Q: The target is the preprotein translocase subunit SecB from Bacteroidales.

Target sequence: MSSTESKFRFNGYQILKSLIEIRDPRGISDNLDISFKKSSGINESERKYKLELEVSIEDENKLLVIKILCNGFFEFEKDITDEERHIFFNTSAPAILFPYIRAYISTLTSLSGIKPLILPTINLSKGAVKR

Starting minibinder: MVDSELHIRKRGKDIYVKIIIFIFDKNGKLTKIKIYRFFYKNSDGSLDFLPLLQYYLSILEEVKEQ

A: All structures and binding effects discussed here are predicted rather than measured.

Q: What does the binder mutation R11D do?

A: It ranks about the same. On the binder's first strand, R11 forms salt bridges with target D33 and E60. Aspartate instead hydrogen-bonds to target N31 and sits near the like-charged E60. The binder shifts and gains contacts elsewhere, which may compensate. The starting design remains the parent sequence.

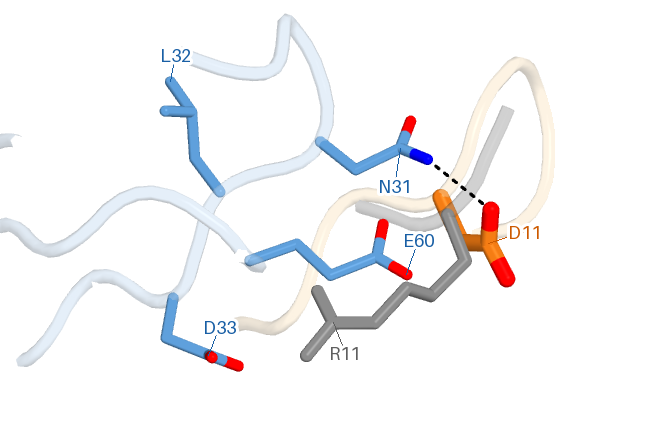
R11D is shown with the old side chain gray, the new one orange, and target N31, L32, D33 and E60 blue. Only one of the repeated predictions is pictured each time, with dashes for its possible hydrogen bonds; the discussion ignores those that don't recur across predictions.

Q: What about F49L, in the binder's helix?

A: This candidate ranks far better. Phenylalanine rests against target I34 and P120, whereas leucine meets F36, F98, L119 and P120. Binder I8 and L53 also gain contact with target F36. The smaller, branched side chain probably fits this hydrophobic patch more comfortably. F49L joins the parent sequence.

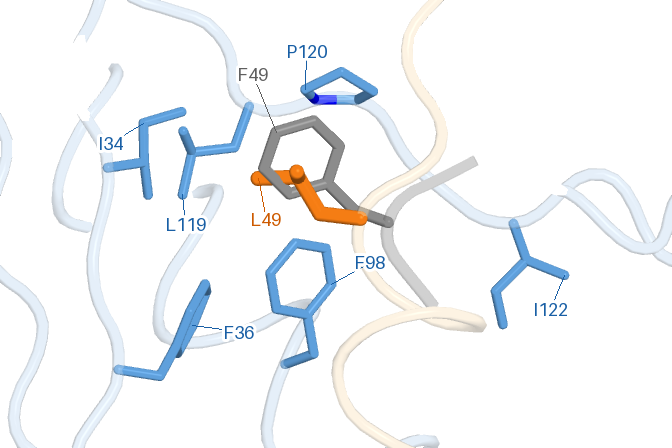
F49L is shown among target I34, F36, F98, L119 and P120.

Q: How does H7K, on the first strand, fare?

A: The calculation favors it. Histidine lies against target S35, while lysine only grazes I34 and S35. Binder E5 gains contacts with target S35 and K37, although binder D3 loses its salt bridge to K37. The benefit may therefore be indirect. H7K is carried forward.

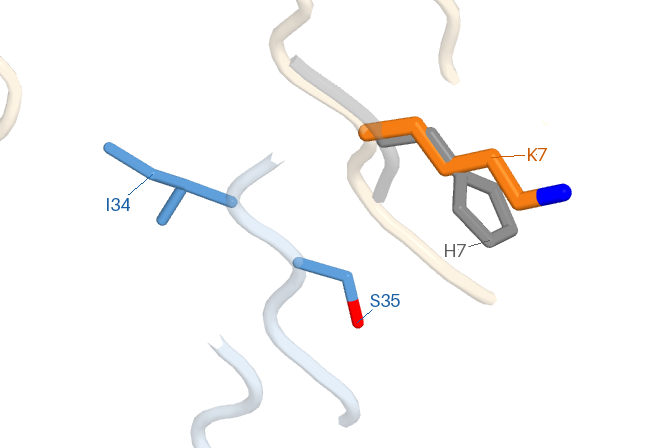
H7K appears beside target I34 and S35.

Q: And K10I, further along that strand?

A: It is expected to be a far weaker binder. K10 makes a backbone hydrogen bond with target L32, but the candidate cannot be placed reliably on the target, so its contacts offer no explanation. The parent sequence stands.

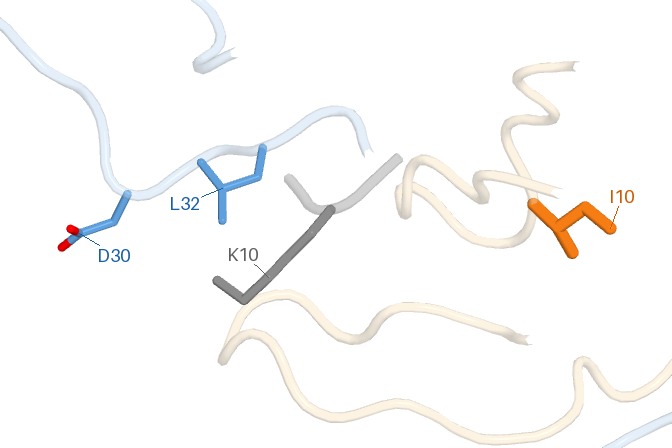
K10I is overlaid on the parent pose near target D30 and L32.

Q: What happens with L57M in the helix?

A: The ranking is essentially unchanged. Both side chains touch target K38, L51, N90 and P94, suggesting that methionine supplies a similar nonpolar surface. Leucine stays.

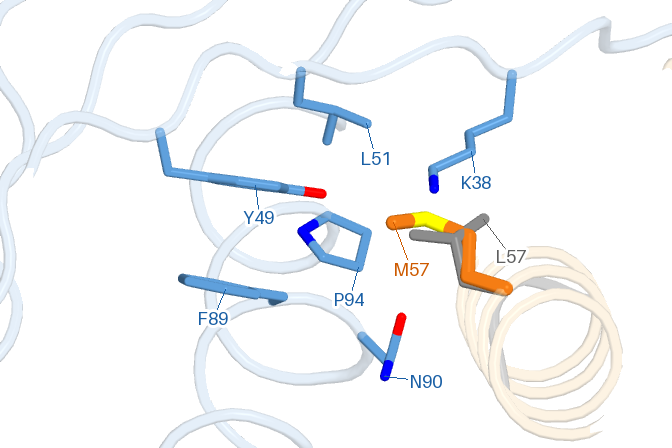
L57M is shown with target K38, L51, N90 and P94.

Q: How about F38I, on the third strand?

A: The calculation has no clear preference. Binder F38 leans on target K130, while isoleucine makes no lasting contact, so that interaction seems to contribute little. The mutation is not kept.

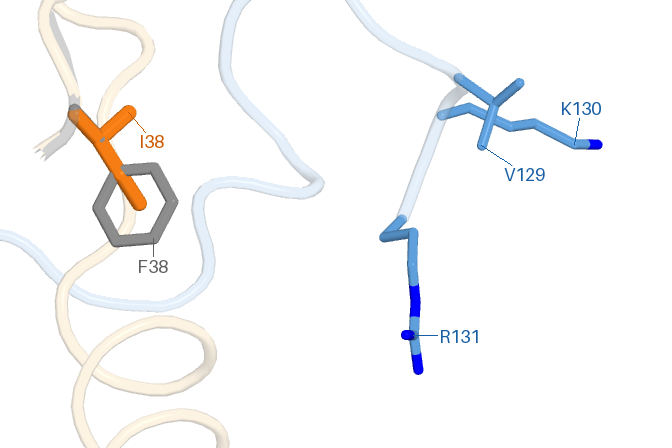
F38I appears near target V129, K130 and R131.

Q: What if R37W, on the third strand, is paired with D48I in a loop?

A: The pair ranks far worse. Binder R37 only brushes target R131, and tryptophan finds no steady partner. Binder D48 contacts target T121 and I122, pairing with the I122 backbone; isoleucine instead bonds through its backbone to T121 and touches N123. The binder shifts, and its L49 loses target F36 and F98. That disruption may explain the result, but neither mutation can be blamed separately. Both are dropped.

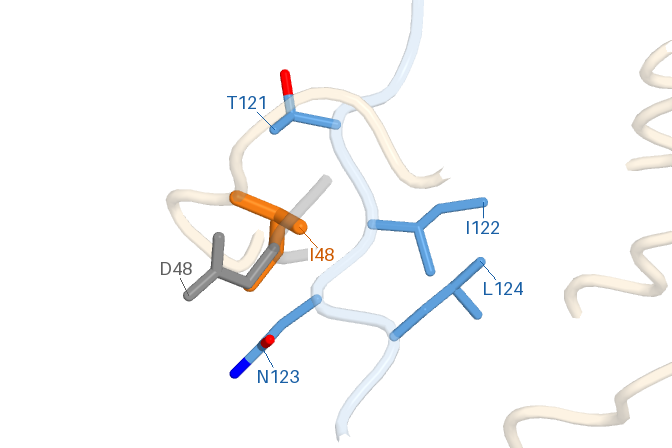
D48I is shown near target T121, I122 and N123, with the old binder overlaid on the new pose.

Q: What about M1G together with K10I, both on the first strand?

A: This candidate is expected to be a stronger binder. Neither methionine nor glycine at position 1 holds a target contact, and I10 retains the backbone hydrogen bond to target L32. K10I alone ranks far worse, so its effect appears to depend on position 1, in a way the contacts do not explain. Both mutations enter the parent sequence.

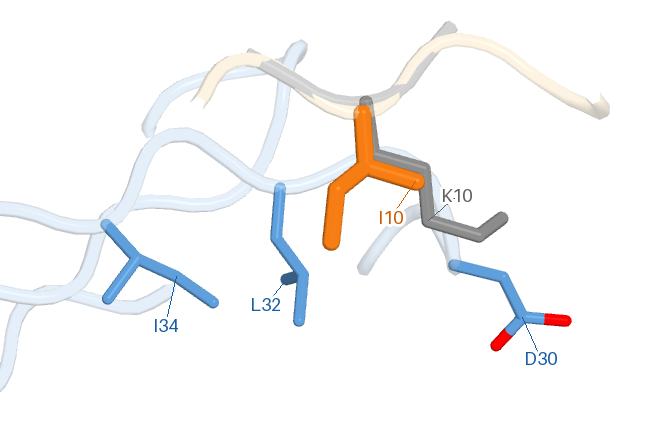
K10I appears beside target D30, L32 and I34.

Q: How does L57F, in the helix, compare?

A: It ranks about level with the parent sequence. The ring keeps leucine's partners and also reaches target L53, but binder I8 and L49 lose contact with target I34. These changes may offset each other, and leucine is retained.

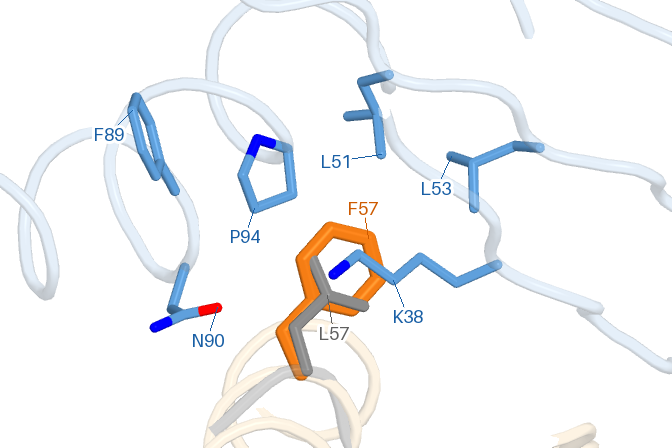
L57F is shown among target K38, L51, L53, N90 and P94.

Q: And Y40F, on the third strand?

A: Predicted binding hardly changes. Neither ring engages the target steadily, so the tyrosine hydroxyl probably matters little to the interface. Y40 stays.

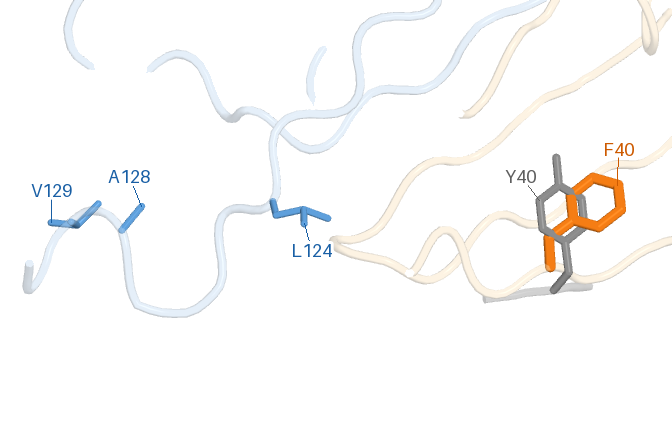
Y40F is shown with target L124, A128 and V129.

Q: What does L49F do in the current parent sequence?

A: It is disfavored by the calculation. Phenylalanine touches the same target residues as leucine, namely I34, F36, F98, L119 and P120, but the backbone hydrogen bond to P120 disappears. Binder I8 also loses target I34. As in the earlier comparison, the bulky ring seems a poorer fit, so L49 remains.

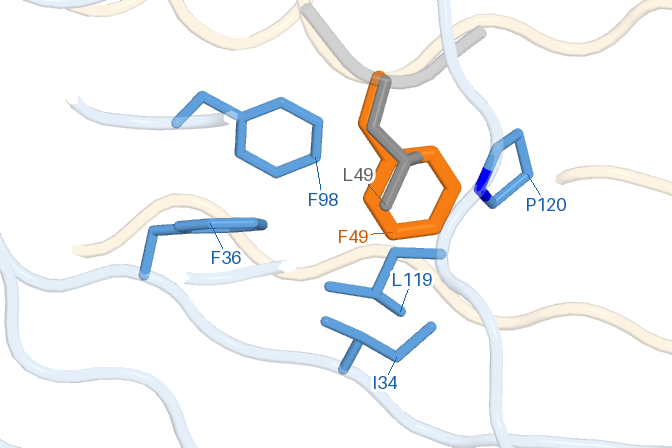
L49F appears among target I34, F36, F98, L119 and P120.

Q: What is the effect of R11P, on the first strand?

A: The candidate ranks far worse. The salt bridges to target D33 and E60 vanish, leaving only a glancing contact with N31. Since aspartate is tolerated here in the starting design, lost charge is unlikely to be the whole reason. Proline restricts the backbone and lacks an amide hydrogen, which may distort the strand. R11 is kept.

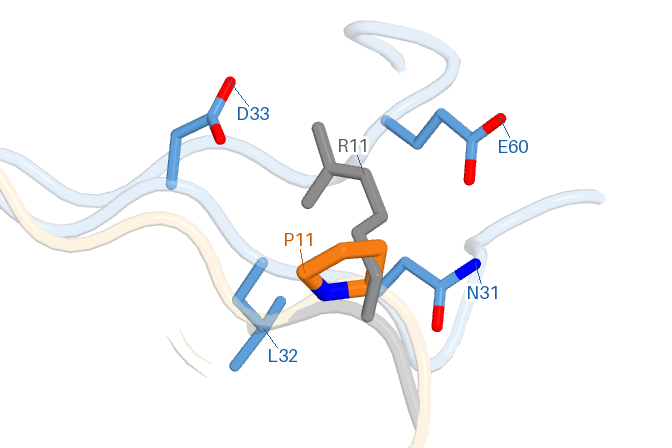
R11P is shown beside target N31, L32, D33 and E60.

Q: How about Y40F combined with E61N in the helix?

A: Together they are neither favored nor disfavored. Position 40 still has no steady partner. Binder E61 rests on target H86, whereas asparagine hydrogen-bonds to H86 and touches N90, apparently an even exchange. Neither mutation is adopted.

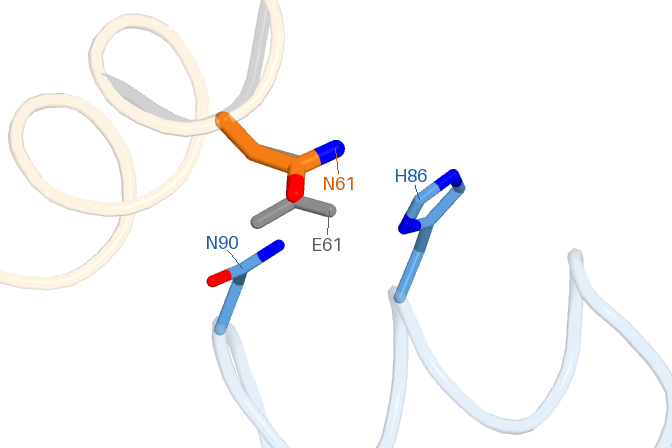
E61N appears with target H86 and N90.

Q: And R11N on the first strand with L49Q in the helix?

A: A far weaker binder is expected. In the parent sequence, R11 pairs with target D33 and E60, and L49 occupies the hydrophobic patch. The candidate has no reliable bound structure to compare. Placing polar glutamine in that patch could be costly, but the two effects cannot be separated. Both are set aside.

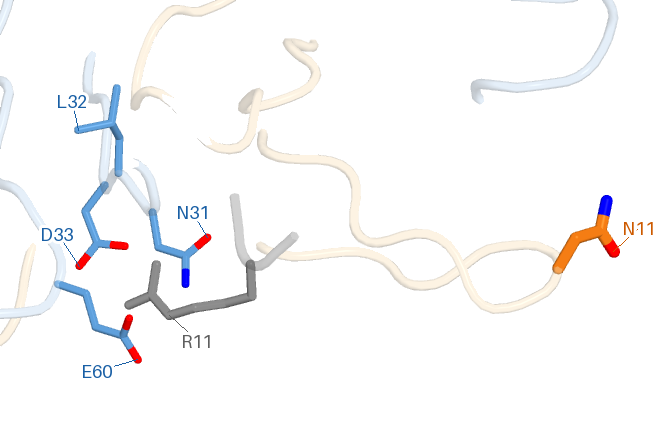
R11N is overlaid on the parent pose near target N31, D33 and E60.

Q: What does L6M, on the first strand, change?

A: Its rank is much the same. Methionine preserves both the backbone hydrogen bond and the packing with target F36, so either nonpolar side chain seems adequate. The parent sequence keeps L6.

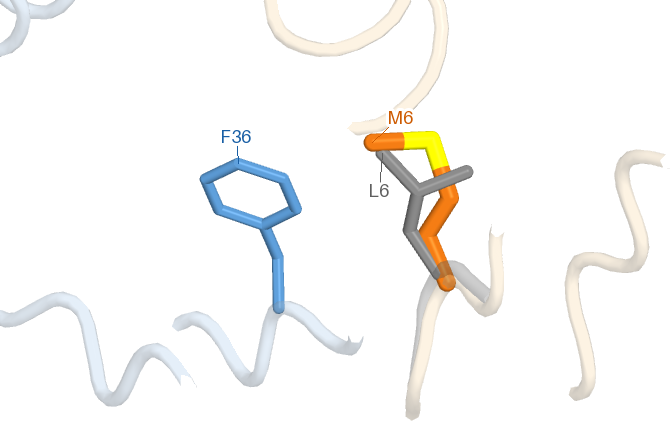
L6M is shown against target F36.

Q: What happens with L52Q and Q54S, both in the helix?

A: The calculation strongly disfavors the pair. Binder Q54 hydrogen-bonds to the backbone of target T91 and lies against T91 and P94; the shorter serine holds none of these contacts. Binder L52 has no steady partner, while glutamine there reaches target I122. The binder shifts, and its I8 loses packing with target I34 and F36. Either mutation could be responsible, and neither is kept.

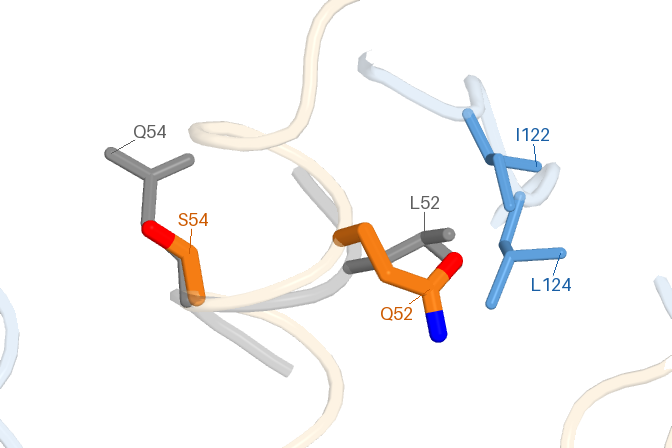
Q54S and L52Q are shown with target I122 and L124, with the old binder overlaid on the new pose.

Q: Which candidate ranks best overall?

A: The one carrying M1G, H7K, K10I and F49L. It ranks far better than the starting design, and its interface is predicted with confidence.

Its sequence is: GVDSELKIRIRGKDIYVKIIIFIFDKNGKLTKIKIYRFFYKNSDGSLDLLPLLQYYLSILEEVKEQ

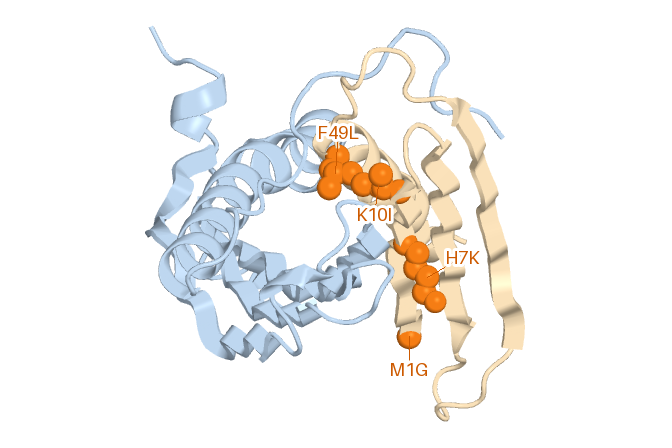
The whole complex is shown with the target pale blue, the binder pale orange, and side chains that differ from the start as orange spheres.

Q: What does this target want from a binder?

A: The predictions favor a strand that pairs with the target's own, beside a helix that covers its hydrophobic surface. Binder positions 6, 8 and 10 make backbone hydrogen bonds to target F36, I34 and L32, with nonpolar side chains at 6 and 8 adding packing. Arginines at 9 and 11 meet the acidic patch at target D33 and E60, though the charge at 11 may be dispensable. Lysine is favored over histidine at 7, and isoleucine at 10 is favored only alongside M1G.

On the helix, the clearest preference is leucine over phenylalanine at 49, facing target F36, F98, L119 and P120. Binder leucines 50, 53 and 57 gather around target P94, and 57 also tolerates methionine or phenylalanine. The best candidate retains D48 against target T121 and I122, and Q54 against T91.

The predictions argue against proline at 11. They also suggest caution with a polar residue at 49 or replacements for D48 and Q54, although that evidence comes only from paired mutations.